Engineer: The surface in question is a patch of helices and adjoining loops on a rhodanese-like domain-containing protein from Bacillota. The binder is a nanobody, and both chains are numbered sequentially.

Target: MGIFSNLFNRTDINTAVEEYRNNPGAYLIDVRTGPEYEAGHIEGSINVPLHSIHFIVNHVRDIEAPLYVYCQSGARSGQATSMIKEMGFKNVKNIGGVNRYKGTLVR

Starting binder: QVQLVESGGGLVQVGGSLRLSCVVSGSVKDMLLMGWYRQAPGKRREMVADIIIRGTAFYAGSVKGRFTISRDNAKKTSYLQMNNVKPEDTGVYYCRLISGKEYWGQGTQVTVSS

Predicted starting complex, target first:
Amino acid sequence: MGIFSNLFNRTDINTAVEEYRNNPGAYLIDVRTGPEYEAGHIEGSINVPLHSIHFIVNHVRDIEAPLYVYCQSGARSGQATSMIKEMGFKNVKNIGGVNRYKGTLVR
Amino acid sequence: QVQLVESGGGLVQVGGSLRLSCVVSGSVKDMLLMGWYRQAPGKRREMVADIIIRGTAFYAGSVKGRFTISRDNAKKTSYLQMNNVKPEDTGVYYCRLISGKEYWGQGTQVTVSS
């Protein structure tokens, strides 16, 4: 049951970004490196690289705020999500990798 | 109402050690992150070390292996153990707290002399 629900779950980055855009209290977090972010990222996202993920508190002080977390391929965003939850943030979604995003990237 | 009071700063010789303390007074909810930042003359304030509520620590590359941050949640205190200090460690060290809001201490001077 979990495998099929995961395949069609809201973890699809394209659906998730639309959800983010329709939720005015939400944050979109790009946990890739600074150079990766500068080369192209989803519009509206904030770059908080995984190895400095605790700096998210400089951008988001409300632990109830919905956070949508992505990376390049999905691995780093999972680790980042786990660490952000450990910090006490309550509404954190791992939306996977930007490599599967069908929209336009900005610089 | 909430105050952060640093102590332990002063003069230390190159290669020596110094221990900084920061005590949080006043009523705070969830001390999400406690940290130490520093500012040298003519430079921007930079992160030295941060420690989150569950104890994971993060360090600036320039101090990793030499400095250790710790926290005592019952005493609402963070500590920065500075070992093998270098001239570039000279600066004003500020305690930082994230607890719903961001709070800063007044700073304590650390001066590394040869």

Analyst: Every structure and outcome here is computed from models of the pair, and none is measured. Each candidate is compared with the baseline, the best design so far. The starting binder has no reliable pose.

Engineer: Does Arg96→Lys, in CDR3, make this binder stickier to the target?

Analyst: No, it is predicted to be about equally sticky. The positive charge is kept and the pose remains uncertain, so Arg96 stays.

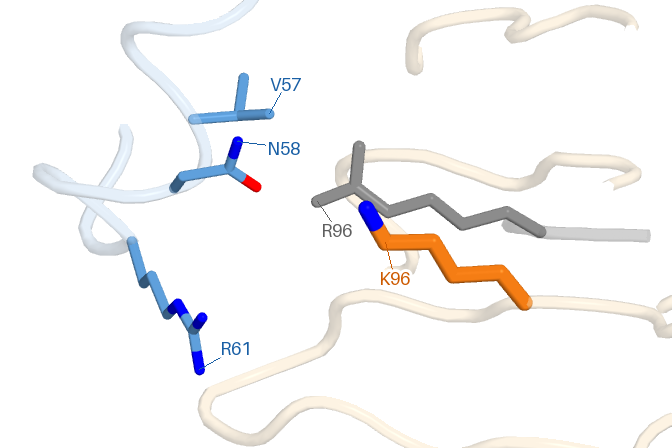
Arg96→Lys, with the old side chain gray, the new one orange, and target Val57, Asn58 and Arg61 blue. Only one of the repeated predictions is pictured each time, with dashes for its possible hydrogen bonds; some don't hold up in repeat predictions, and the text doesn't count them.

Engineer: The binder's Ile53, in CDR2, has no dependable contacts yet. Is Ile53→Leu a downgrade?

Analyst: No, a predicted lateral move. Leucine grazes target Glu86, Met87 and Gly88, apparently too lightly to matter. The baseline stands.

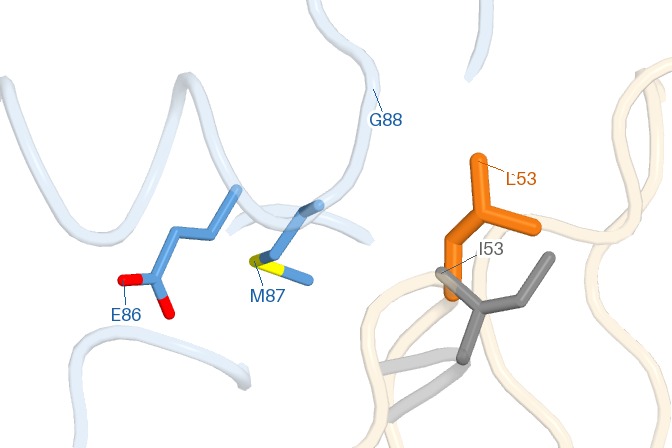
Binder Ile53→Leu with target Glu86, Met87 and Gly88.

Engineer: Leu32, in CDR1, also lacks known partners. True or false: Leu32→Tyr binds about as well as the baseline?

Analyst: False, it is predicted to bind worse and is dropped. Neither version has a trustworthy pose, so contacts cannot explain why.

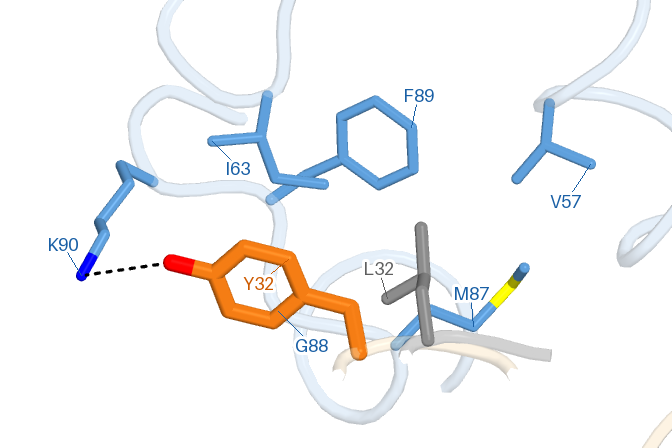
Leu32→Tyr with target Val57, Ile63, Met87 and Phe89.

Engineer: Gly100 sits in CDR3, with no established contacts. Weaker or stronger with Gly100→Arg?

Analyst: Stronger in the prediction, and this becomes the baseline. A pose emerges in which the arginine brushes target Arg61. A faint contact between like charges does not explain the gain.

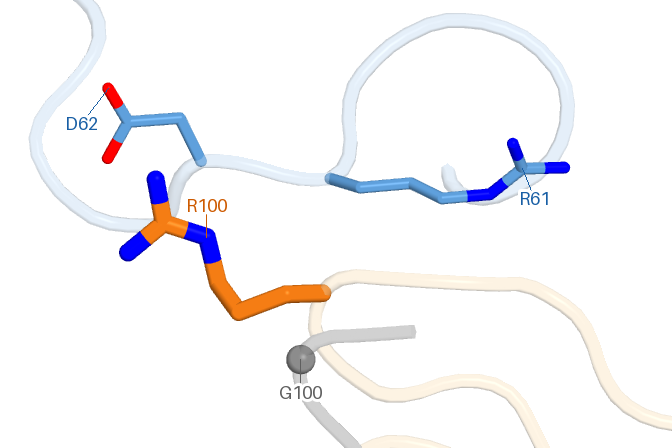
Gly100→Arg with target Arg61 and Asp62.

Engineer: Binder Leu32 now rests against target Ile63. Is Leu32→His better, worse or a tie?

Analyst: Far worse, as modelled, so leucine stays. The pose becomes unreliable, perhaps because a polar ring makes a poor partner for a greasy isoleucine.

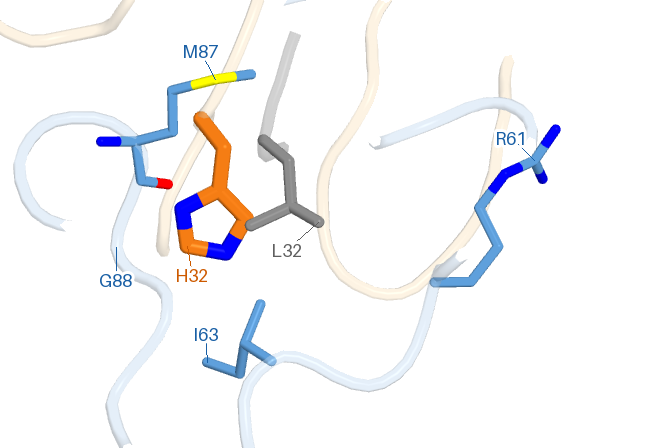
Leu32→His with target Arg61, Ile63, Met87 and Gly88.

Engineer: Binder Ile53 skims target Met87. Does Ile53→Thr make it stickier?

Analyst: No, expected binding is about the same. Threonine hydrogen-bonds to the backbone of Met87, while binder Met47 loses its packing against target Phe55. The two may cancel, and the baseline stays.

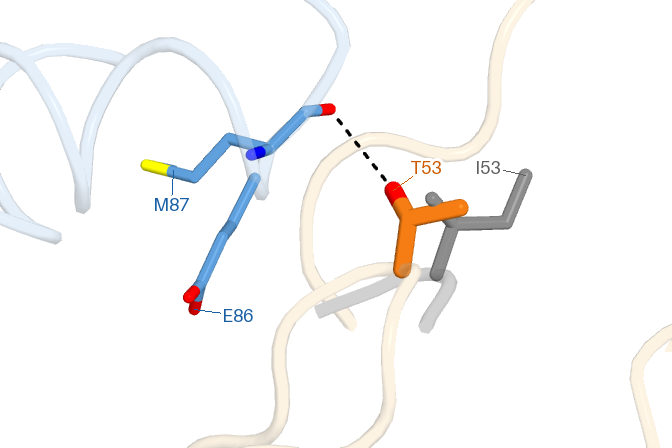
Binder Ile53→Thr with target Glu86 and Met87.

Engineer: Glu102, in CDR3, lightly touches target Arg61. Should Glu102→Gln count as a downgrade?

Analyst: No, the prediction is essentially level, and Glu102 remains. Glutamine keeps that light touch, though binder Met47 again leaves target Phe55. The negative charge seems to contribute little here.

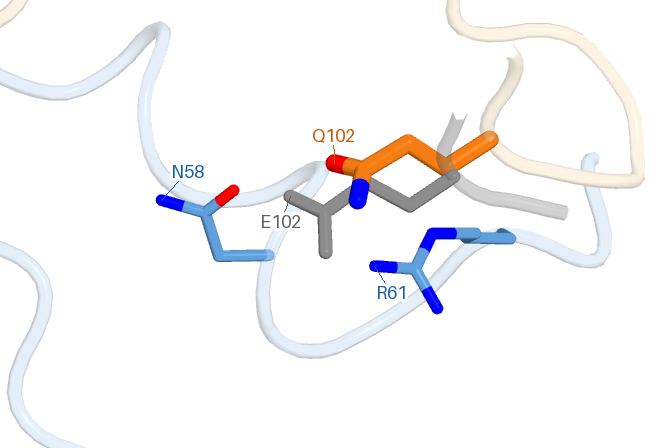
Glu102→Gln with target Asn58 and Arg61.

Engineer: Ile98, in CDR3, packs against target Val57 and Arg61. Suppose I claim Ile98→Gly binds about equally.

Analyst: False, predicted binding is worse, so isoleucine stays. No convincing pose remains, probably because glycine has no side chain to cover the valine and the arginine's hydrocarbon stem.

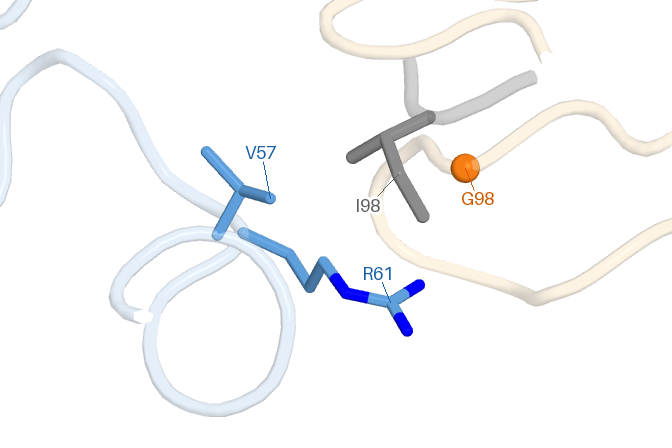
Ile98→Gly with target Val57 and Arg61.

Engineer: Thr56, in CDR2, just reaches target Met83 and Glu86. Weaker or stronger with Thr56→Tyr?

Analyst: Weaker, by prediction, and it is set aside. The pose turns uncertain, and the large ring may not fit where threonine does.

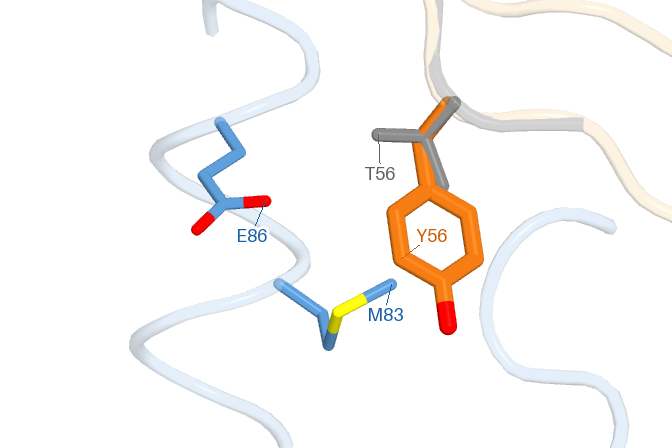
Thr56→Tyr with target Met83 and Glu86.

Engineer: Phe58, in CDR2, lies against target His54 and Met83. Better, worse or tie for Phe58→Met?

Analyst: Far worse in the model, with no dependable pose, so Phe58 stays. Methionine is hydrophobic too, which suggests that the flat, rigid ring matters against the histidine.

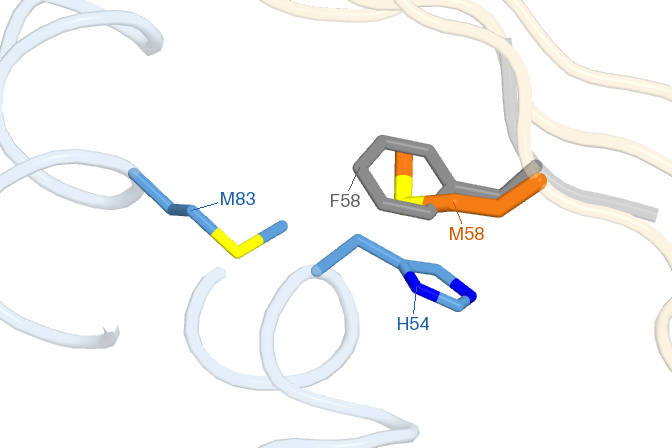
Phe58→Met with target His54 and Met83.

Engineer: Back to binder Leu32, which contacts target Ile63. Is the binder stickier with Leu32→Gly?

Analyst: No, it is predicted to be far less sticky, and the baseline holds. The pose is lost, presumably along with leucine's hydrophobic packing.

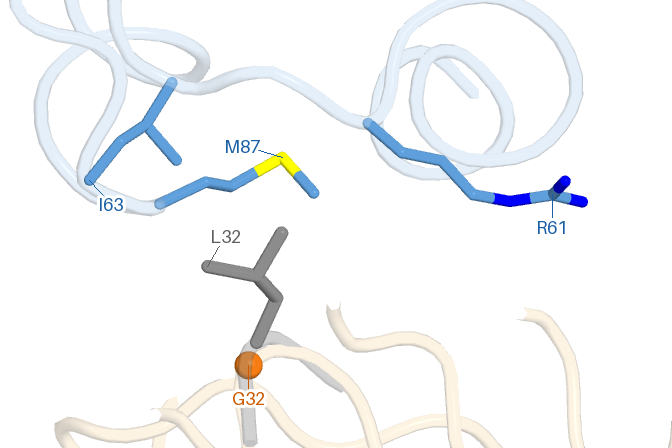
Leu32→Gly laid onto the earlier design's pose, with target Arg61, Ile63 and Met87.

Engineer: Binder Ile53 still only grazes target Met87. Would Ile53→Gly be a downgrade?

Analyst: No, a predicted upgrade, and the new baseline. Glycine lightly touches target Glu86, and binder Thr56 gains a hydrogen bond to that glutamate. Since leucine and threonine made little difference, shedding the side chain or freeing the backbone may be what lets CDR2 settle.

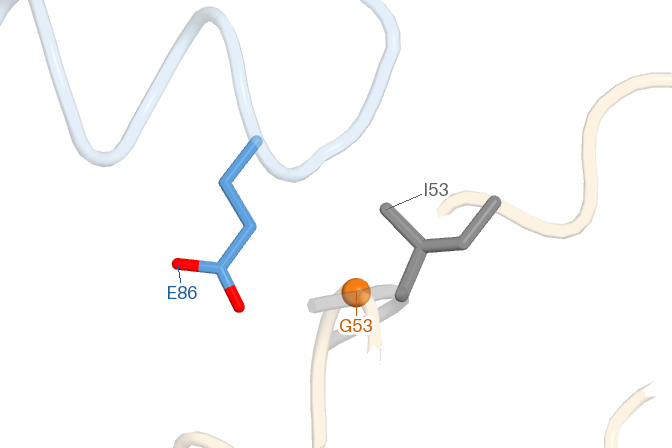
Binder Ile53→Gly with target Glu86, the old binder laid onto the new pose.

Engineer: Binder Phe58 packs against target His54 and Met83. True or false: Phe58→Val binds about equally?

Analyst: False, it is computed to bind far worse and is discarded. The pose is unreliable, as with methionine, again suggesting that a smaller aliphatic group cannot stand in for the ring.

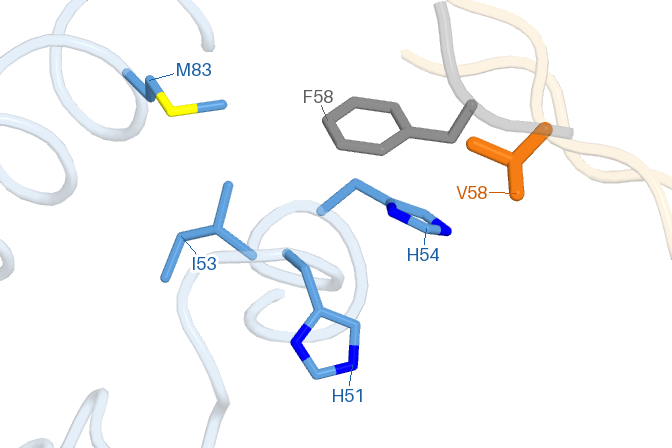
Phe58→Val with target His51, Ile53, His54 and Met83.

Engineer: In this baseline, binder Leu32 sits against target Val57. Weaker or stronger with Leu32→Tyr now?

Analyst: Much weaker, the prediction says, with no settled pose. Leucine stays. With tyrosine, histidine and glycine all losing, this spot seems to need a medium-sized aliphatic side chain.

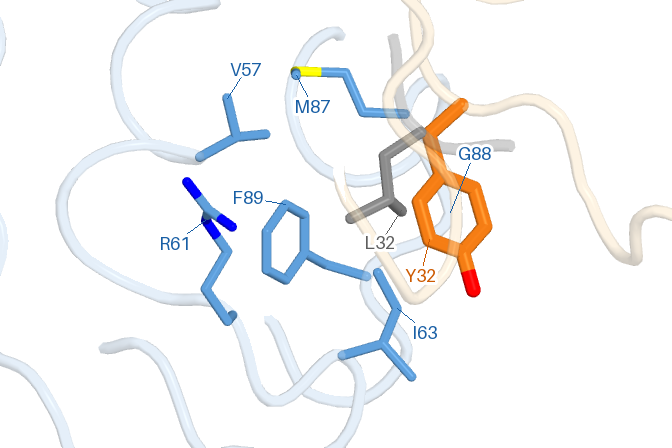
Leu32→Tyr with target Val57, Arg61, Ile63 and Phe89.

Engineer: Arg54, in CDR2, makes glancing contact with target Glu86. Tag Arg54→Gly as better, worse or tie.

Analyst: Better in the model, so it is carried forward. Glycine still skims Glu86, and binder Arg100 now packs against the oppositely charged target Asp62. Binder Ile52 loses its packing on Glu86, and Thr56 its hydrogen bond there. A more flexible loop may let the binder reseat, and that bond appears dispensable.

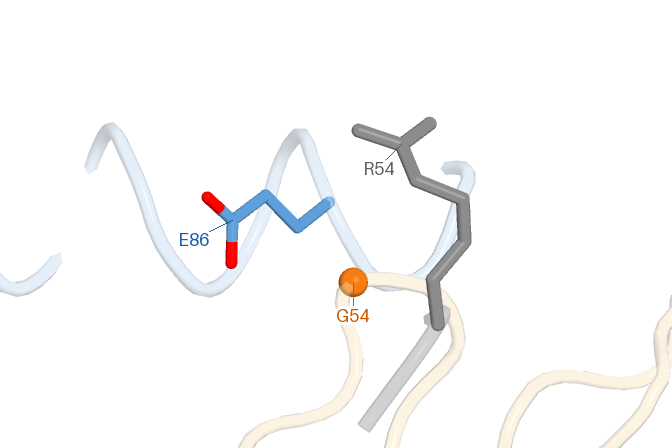
Binder Arg54→Gly with target Glu86.

Engineer: Asp30, in CDR1, presses against target Ile63. Does Asp30→Ser make the binder stickier?

Analyst: Yes, predicted stickier, and it becomes the baseline. Serine only brushes Ile63. Binder Leu33 gains packing on target Val57 and binder Ile52 on target His54, while binder Phe58 leaves target Met83. Removing a charge from beside a hydrophobic residue plausibly helps.

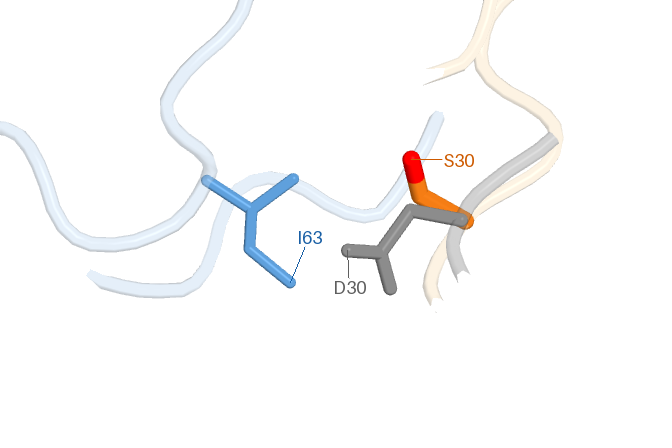
Asp30→Ser with target Ile63.

Engineer: Ile52, in CDR2, nestles against target His54, Met83 and Met87. Is Ile52→Glu a downgrade?

Analyst: Yes, a large predicted downgrade, so isoleucine stays. No credible pose survives, probably because burying a carboxylate against two methionines is costly.

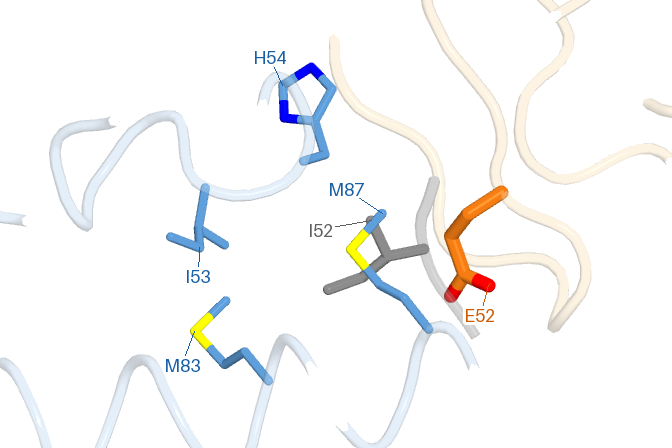
Ile52→Glu with target Ile53, His54, Met83 and Met87.

Engineer: Which design comes out best overall?

Analyst: The one carrying Gly100→Arg, Ile53→Gly, Arg54→Gly and Asp30→Ser. It is predicted to bind far better than the start, with a confidently modelled interface.

Final binder: QVQLVESGGGLVQVGGSLRLSCVVSGSVKSMLLMGWYRQAPGKRREMVADIIGGGTAFYAGSVKGRFTISRDNAKKTSYLQMNNVKPEDTGVYYCRLISRKEYWGQGTQVTVSS

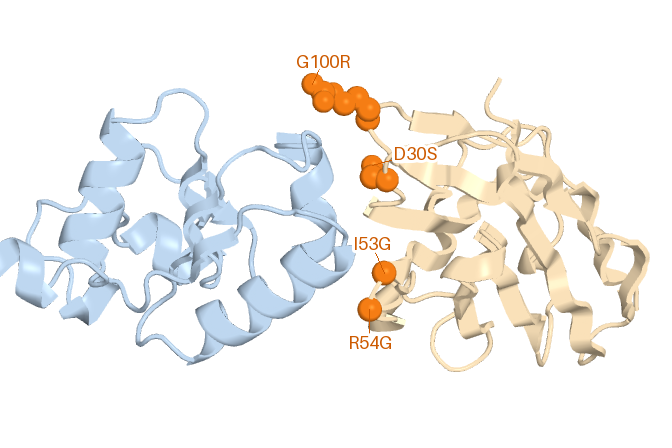
The whole final complex, with the target pale blue, the binder pale orange and side chains that differ from the start as orange spheres.

Engineer: So what does this target want from a binder?

Analyst: The predictions favor hydrophobic cover over two neighboring areas. In one, binder Leu32 and Ile98 pack against target Val57 and Arg61, with Leu32 also reaching target Phe89. In the other, binder Ile52 covers target His54, Met83 and Met87, while binder Phe58 and Asp50 meet His54 and binder Thr56 meets Met83. Binder Leu33 bridges the two. Binder Arg96 lies near the like-charged target Arg61, a possible liability that these candidates leave unresolved.

On the binder, the models favor aliphatic side chains at 32, 52 and 98, an aromatic ring at 58 and a compact residue at 56. Around that core, they prefer glycine at 53 and 54, serine over aspartate at 30 and arginine over glycine at 100. They advise against rings at 32 or 56, glycine at 32 or 98, losing the ring at 58, and a negative charge at 52.